Engineer: The target is the Cupin 2 conserved barrel domain-containing protein from Candidatus Peregrinibacteria.

Target sequence: MSSADTVQNGETVYAMFFRRDMVVDGIKFLTPPTFPMQVGLMEHPAHHAIEPHKHPAHAFNVQTMSEFLYIERGRIKAIVYDEKWNVLAERELGAGDFLLFFCGGHAINVIEDVRMIEVKQGPYPGDEKAKVYREKPAEAITHP

Starting nanobody, numbered sequentially like the target: EVQLVESGGGLVQAGGSLRLSCVASGITVEDANLAWYRQPPGNERDWVATIIFEIKVYADSVKGRFTVSRDNAKNTLYLQMNSLEPEDTATYYCWDQDHDIWGQGTLVTVSS

In silico complex, binder last:
Amino acid sequence: MSSADTVQNGETVYAMFFRRDMVVDGIKFLTPPTFPMQVGLMEHPAHHAIEPHKHPAHAFNVQTMSEFLYIERGRIKAIVYDEKWNVLAERELGAGDFLLFFCGGHAINVIEDVRMIEVKQGPYPGDEKAKVYREKPAEAITHP
Amino acid sequence: EVQLVESGGGLVQAGGSLRLSCVASGITVEDANLAWYRQPPGNERDWVATIIFEIKVYADSVKGRFTVSRDNAKNTLYLQMNSLEPEDTATYYCWDQDHDIWGQGTLVTVSS
């Protein structure tokens, strides 16, 4: 059966994690329709046809920078933080797994050499505006 | 075959409460991507609430007043509507997003 691993606090959804063994018949929409990044999982037999179509232009006011990561090969540990850098979740993902980050902070630790496909909310805001890093604690001077 | 049947609509005074039901067949409500929409008289169909996995999202106009939920034993989606206002008057529809199937709707009339 299909399932999702959702990281949330109250009504705020920070991240969603999906495993490669999720099975669908036809199409399964994975994100709520109000979210600015929409992701679906589709499984169709040979000879299925999706009719030619266009998507009309729509204007949206999007203030969040959602991010999609698909793990093609390798293994990572993803860490999800709230806006105050509290850890909300840690998850390991391997080949075929994927995730969405919607808000808060996150970190990725590579466990096994990885190839990932990343899709992010655009346009790209430039290097100086793209990220906010967690402040480092003062480095301790060790005295044996 | 997927079918959705709404019920629970009726006439209610402003400030009142009503619970709508959407009984599903051909899908398992626990696993389904389900939404409530409403169509006010003479207007387009508007989104009200969605339940997907454990995530519940609501239109701004109904936040804090409406609650979407599942009863997996009865394979039913509910919409609990509290503090009803005349602007909530509409035909309410249940929608299965993945199959693009709509129910026939249930009319809610909120009198002032």

Analyst: All structures and outcomes here are computed predictions, unverified by measurement.

Engineer: Does a candidate with T50I, I55F and D98R gain or lose affinity compared with the starting baseline?

Analyst: It loses a great deal of predicted affinity. In the baseline, binder Thr50 and Ile55 in CDR2 rest against target Pro33 and Pro32 respectively, while Asp98 in CDR3 forms a salt bridge with target Lys28. Arginine could repel that lysine, but the candidate has no reliable pose, and no single substitution can be blamed.

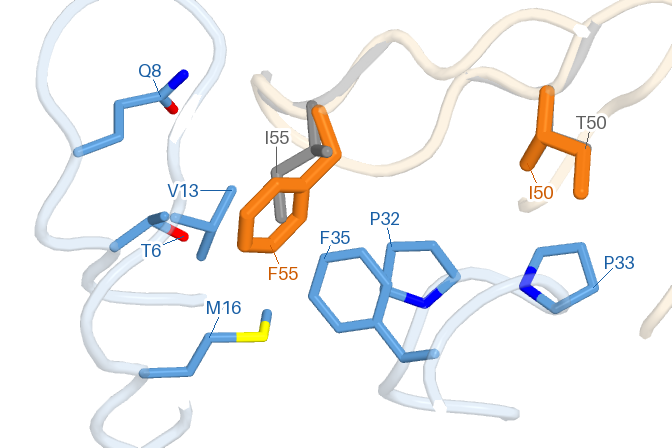
I55F and T50I overlaid on the baseline pose, with old side chains gray, new ones orange and target residues, including Val13, Met16, Pro32 and Pro33, blue. These views use one predicted model apiece and draw its polar contacts as dashes; only those that persist from model to model count as bonds in the text.

Engineer: Are I52K and V57G likely to make the binder stickier?

Analyst: No, it is predicted to be far less sticky, with no dependable placement. Binder Ile52 lies along target Leu30, Thr31 and Pro32, and binder Val57 also meets that proline. Lysine may bury a charge there, while glycine removes a nonpolar side chain and could loosen CDR2.

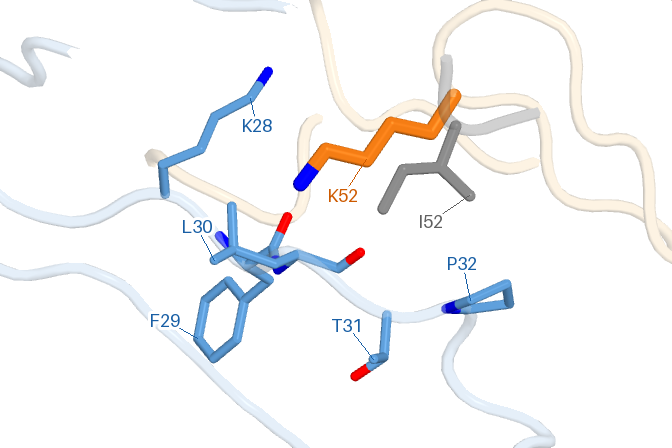
I52K overlaid on the baseline pose, beside target Leu30, Thr31 and Pro32.

Engineer: I'm thinking about F53Y with Q97E. Worth it?

Analyst: Probably not; binding is predicted to fall sharply. Binder Phe53 in CDR2 nestles among target residues including Met16, Phe18 and Leu30, and Gln97 in CDR3 leans on target Phe29. A new hydroxyl or charge may suit those greasy neighbours poorly, though the candidate's pose is too uncertain to tell.

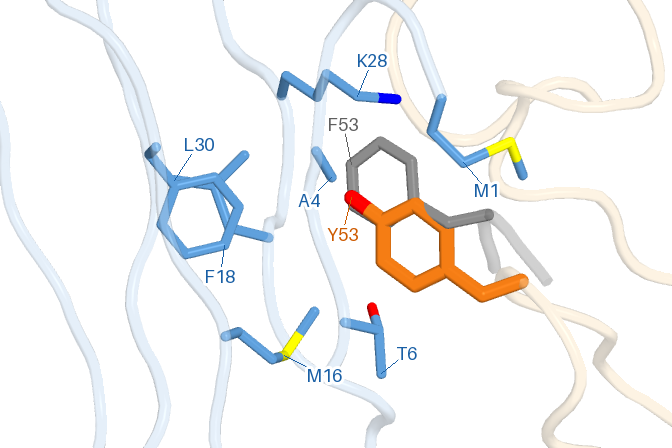
F53Y with target Met16, Phe18, Lys28 and Leu30.

Engineer: Is the binder worse than the baseline after N33F, T50I and D98I?

Analyst: Yes, it is predicted to bind far worse, and no trustworthy pose emerges. Binder Asn33 in CDR1 and Asp98 both make polar contacts with target Lys28 and the backbone of target Phe29. Hydrophobic side chains cannot supply hydrogen bonds or a salt bridge, which is a plausible cause, although T50I may contribute.

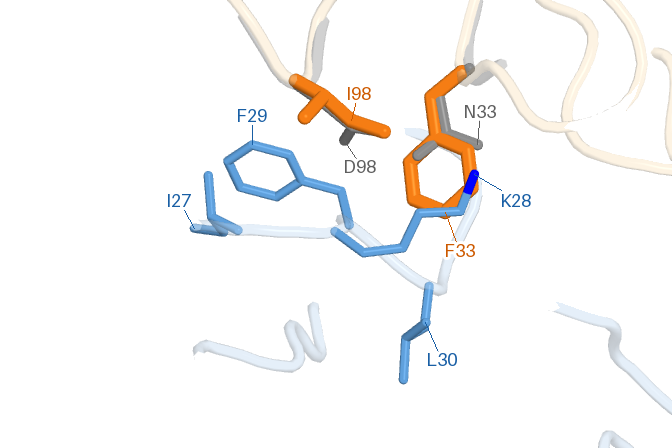
D98I and N33F overlaid on the baseline pose, near target Lys28 and Phe29.

Engineer: Do T50V and E54S weaken or strengthen binding?

Analyst: They strengthen predicted binding, and this becomes the baseline. In CDR2, Glu54 only grazes the target, whereas the shorter serine hydrogen-bonds to target Gln8. Binder Val50 keeps threonine's contact with target Pro33, with a methyl replacing the hydroxyl, and binder Gln97 now reaches that ring too. Either substitution could account for the gain.

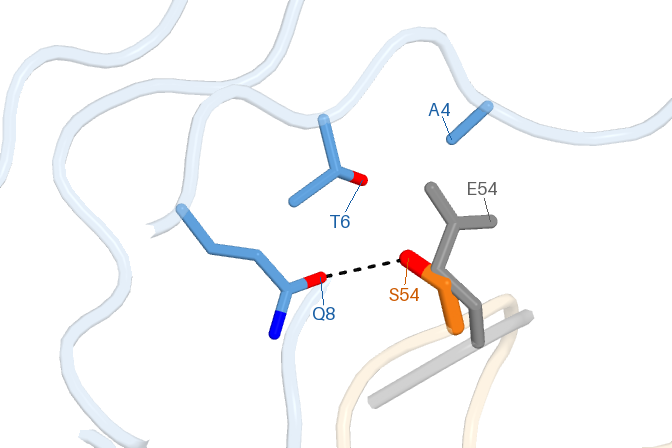
E54S with target Ala4, Thr6 and Gln8.

Engineer: Explain whether V57L gains or loses affinity against that baseline.

Analyst: It gains predicted affinity and is carried forward. Binder Val57 touches only target Pro32, while leucine also reaches Glu11 and Phe35. Next door, binder Tyr58 now settles against target Glu11 and hydrogen-bonds to it through its own backbone. The longer side chain seems to fill spare room and seat this end of CDR2.

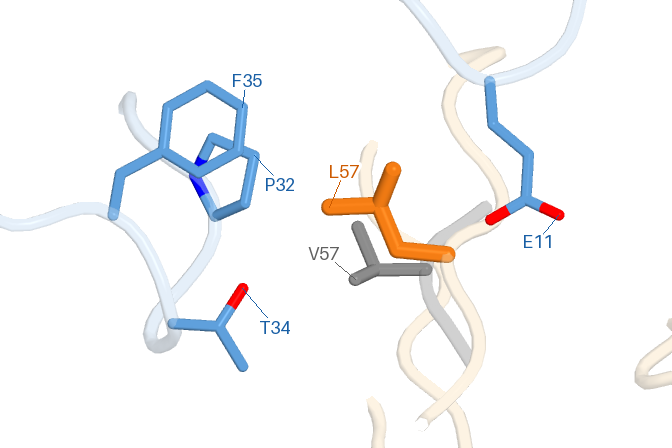
V57L with target Glu11, Pro32, Thr34 and Phe35.

Engineer: Would D31S with S54F make it stickier?

Analyst: No, it is expected to be less sticky. Position 31 in CDR1 bonds to target Lys28 through its backbone, and serine preserves that. Binder Phe54 trades the hydrogen bond to target Gln8 for contact with target Ser3. That trade is the likelier cost, though neither substitution is isolated.

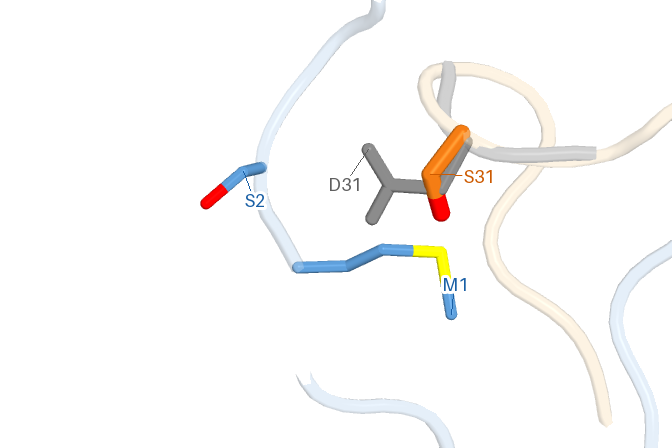
D31S with target Met1 and Ser2.

Engineer: How about F53I alone? Is it worth making?

Analyst: Probably not; a large drop in binding is predicted. Binder Phe53 spans target Ser2, Ala4, Met16, Phe18, Lys28 and Leu30, but isoleucine retains only Ala4. Hydrogen bonds from binder Asn33 to target Lys28 and binder Ser54 to target Gln8 also go. A new salt bridge from binder Lys63 to target Glu11 does not compensate, suggesting that the pocket needs the ring's reach and breadth.

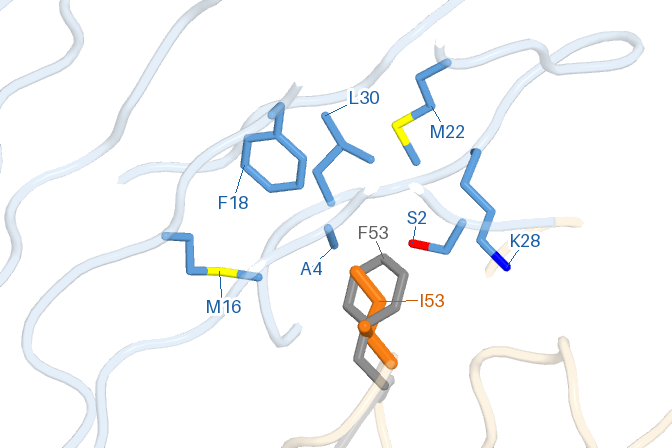
F53I with target Ala4, Met16, Phe18, Lys28 and Leu30.

Engineer: Does S54T leave it a worse binder than the baseline?

Analyst: No, it is predicted to bind about the same, so serine stays. Threonine also carries a hydroxyl and keeps the hydrogen bond to target Gln8. Its extra methyl appears to be tolerated without adding anything.

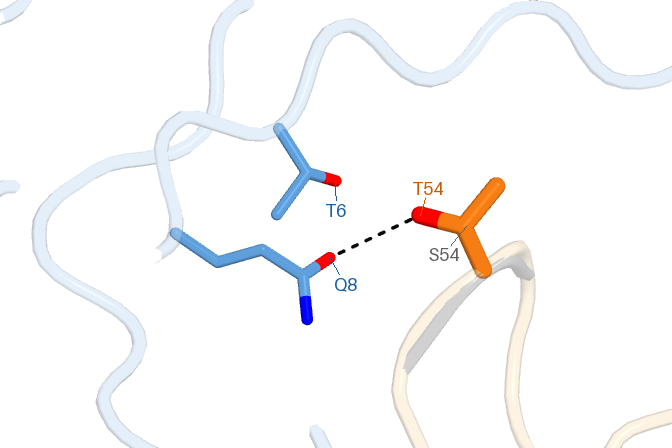
S54T with target Thr6 and Gln8.

Engineer: Do N33H, I55V and Y58F together weaken or strengthen binding?

Analyst: They greatly weaken modelled binding. Binder Val55 keeps target Thr6 and Val13 but falls short of Met16 and Pro32. Binder Phe58 loses the backbone bond to target Glu11 and hardly meets it. Binder His33 still bonds to the backbone of target Phe29, but now merely rests against Lys28. The damage may be shared among these losses.

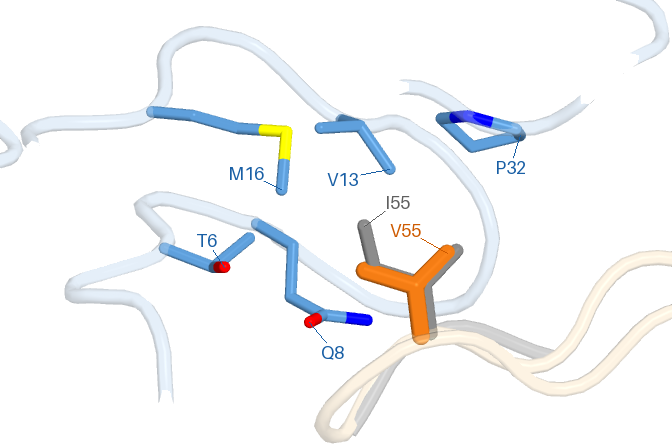
I55V with target Thr6, Val13, Met16 and Pro32.

Engineer: Does a candidate with N33S and L57V gain or lose affinity?

Analyst: It loses affinity in the prediction. Returning to valine gives up contact with target Glu11 and Phe35, and the backbone bond from binder Tyr58 to that glutamate disappears, undoing what leucine brings. Binder Ser33 keeps the hydrogen bond to target Lys28 but loses the one to the Phe29 backbone.

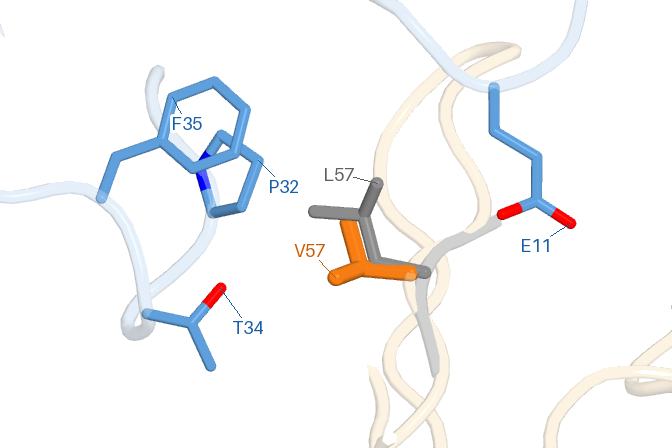
L57V with target Glu11, Pro32, Thr34 and Phe35.

Engineer: Are F53Y, I55Y and D98P likely to make it stickier?

Analyst: No, it is computed to be much less sticky, with no convincing bound arrangement. The tyrosines may crowd the patch around target Met16 that binder Phe53 and Ile55 share. Proline cannot replace the salt bridge from binder Asp98 to target Lys28, and it constrains CDR3. These effects cannot be separated here.

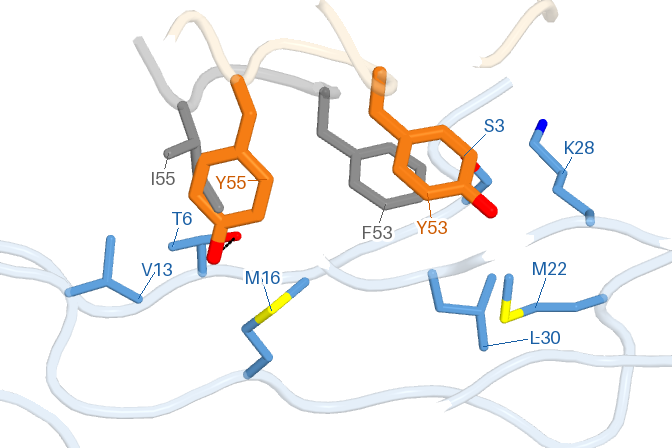
F53Y and I55Y with target Thr6, Val13, Met16 and Leu30.

Engineer: I'm thinking about N33S by itself. Worth it?

Analyst: Not for binding; little change is expected, and asparagine stays. Serine again keeps target Lys28 and loses the Phe29 backbone, while binder Gln97 gains a hydrogen bond to the backbone of target Thr31. This points to L57V as the main cost when the two substitutions are paired.

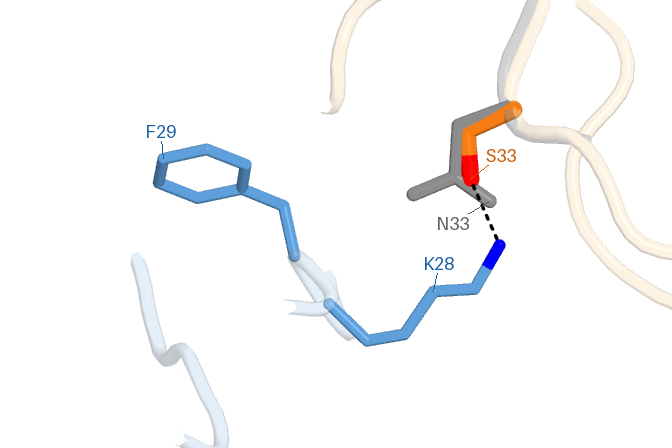
N33S with target Lys28 and Phe29.

Engineer: Is the binder worse after I52L, Y58H and Q97Y?

Analyst: No, it is predicted to bind better, and all three enter the baseline. Binder Tyr97 keeps target Phe29 and Pro33, suitable partners for an aromatic ring, and adds packing and a hydrogen bond with Gln38. Target Glu11 gains a hydrogen bond from binder His58 and a salt bridge from framework Lys63. Binder Leu52 covers the same residues as isoleucine.

Meanwhile, binder Asn33 exchanges its bond to target Lys28 for one to the Thr31 backbone, and binder Leu57 leaves target Pro32. The credit belongs to the combination.

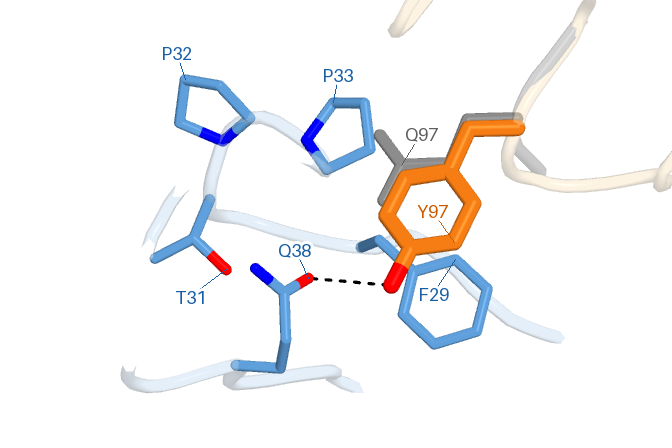
Q97Y with target Phe29, Pro33 and Gln38.

Engineer: Do F53L and I55S weaken or strengthen binding?

Analyst: They weaken predicted binding severely. Binder Leu53 holds only target Ala4, just as isoleucine does there. Binder Ser55 abandons target Thr6, Val13, Met16 and Pro32 for a hydrogen bond to Gln8, which binder Ser54 loses. The salt bridge from binder Lys63 also breaks. A polar contact seems a poor exchange for so much hydrophobic packing.

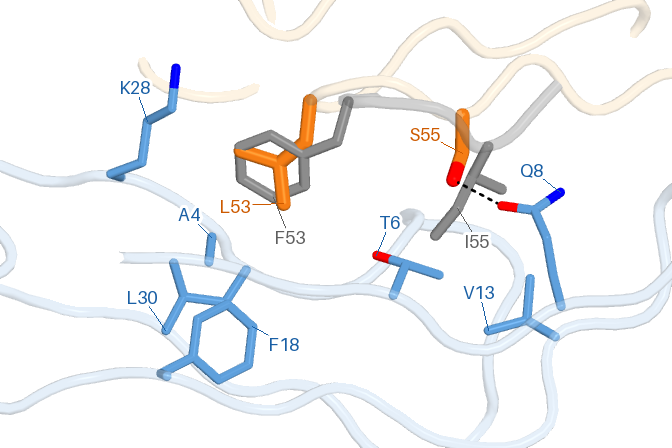
F53L and I55S with target Ala4, Thr6, Gln8 and Val13.

Engineer: Explain whether D31Y, F53Y and S54G bring a gain or a loss of affinity.

Analyst: A large loss is predicted, with the pose left unresolved. Glycine removes the hydroxyl that suits target Gln8, and tyrosine adds bulk where the binder's backbone meets target Lys28. Every candidate containing F53Y so far fares badly, but always with other substitutions, so its role remains a suspicion.

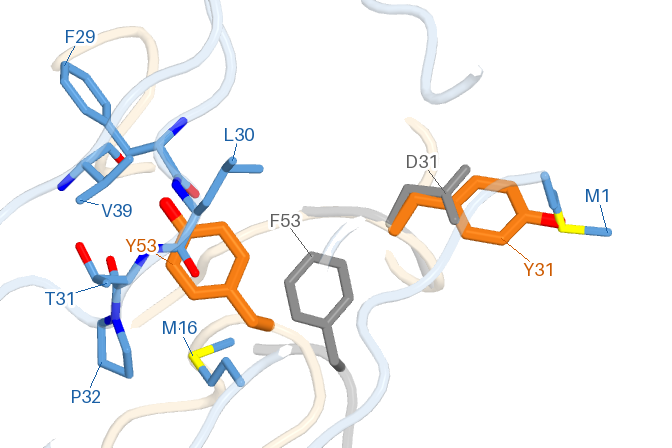
F53Y and D31Y overlaid on the baseline pose, near target Met16, Phe29 and Leu30.

Engineer: What about K56P? Is that worthwhile?

Analyst: Probably not; binding is predicted to fall steeply. Both lysine and proline only brush target Glu11, so direct contacts don't explain it. Proline may distort the CDR2 backbone: binder Leu52 shifts from target Leu30 toward Val13 and Met16, and binder Val50 loses target Pro33. Binder Asn33 also loses its bond to target Thr31.

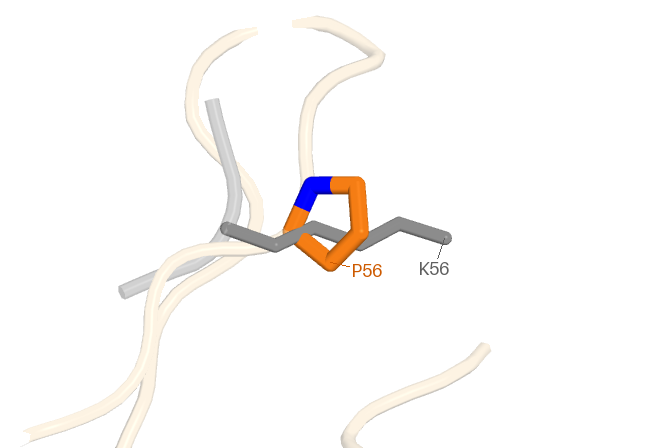
K56P, with no target residue near enough to be drawn.

Engineer: Would D31T, S54A and I55L make the binder stickier?

Analyst: No, it is predicted to be less sticky. Binder Thr31 keeps the backbone bond to target Lys28, but Ala54 has no hydroxyl for target Gln8. Binder Leu55 loses target Val13, which binder Leu57 picks up, and binder Phe53 slips off target Met16 and Lys28. The missing bond and the altered packing could both matter.

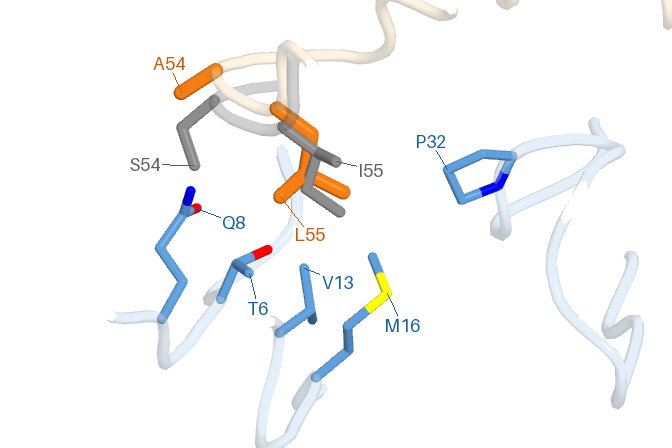
I55L and S54A with target Thr6, Gln8, Val13, Met16 and Pro32.

Engineer: Which design is best overall?

Analyst: The baseline carrying T50V, I52L, E54S, V57L, Y58H and Q97Y. It is predicted to bind far better than the start, with a confidently modelled interface.

Final sequence: EVQLVESGGGLVQAGGSLRLSCVASGITVEDANLAWYRQPPGNERDWVAVILFSIKLHADSVKGRFTVSRDNAKNTLYLQMNSLEPEDTATYYCWDYDHDIWGQGTLVTVSS

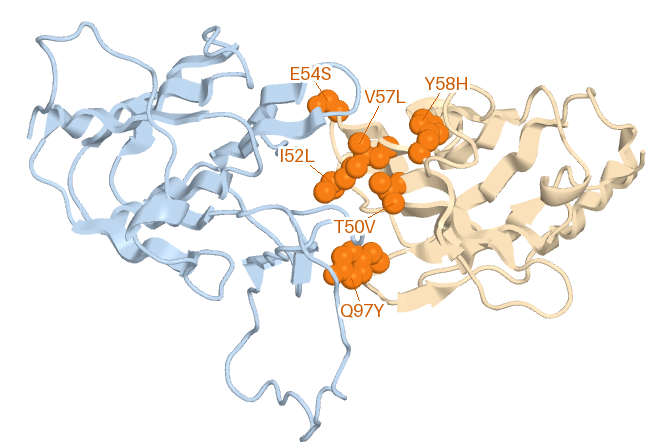
The whole final complex, with the target pale blue, the binder pale orange and side chains that differ from the start as orange spheres.

Engineer: So what does this target want from a binder?

Analyst: The predictions favor a closely fitted, largely hydrophobic CDR2. The clearest preferences are phenylalanine at binder position 53, against target Met16 and Lys28, and leucine at 57, reaching target Glu11 and Phe35. Binder Val50, Leu52 and Ile55 supply aliphatic packing around target Pro32, though their individual contributions are not isolated.

Around that core, the favored designs offer polar partners: a small hydroxyl side chain at 54 for target Gln8, His58 and Lys63 for target Glu11, Tyr97 for target Gln38, and Asp98 for target Lys28. Binder position 33 accepts asparagine or serine in the setting where they are compared, and position 31 makes its bond through the backbone.

The predictions argue most directly against replacing the ring at 53 with a smaller aliphatic group, and against proline at 56. Less certainly, because the substitutions come in groups, they disfavor tyrosine at 53, a charge at 52, smaller or aromatic residues at 55, and losing the hydroxyl at 54 or the acid at 98.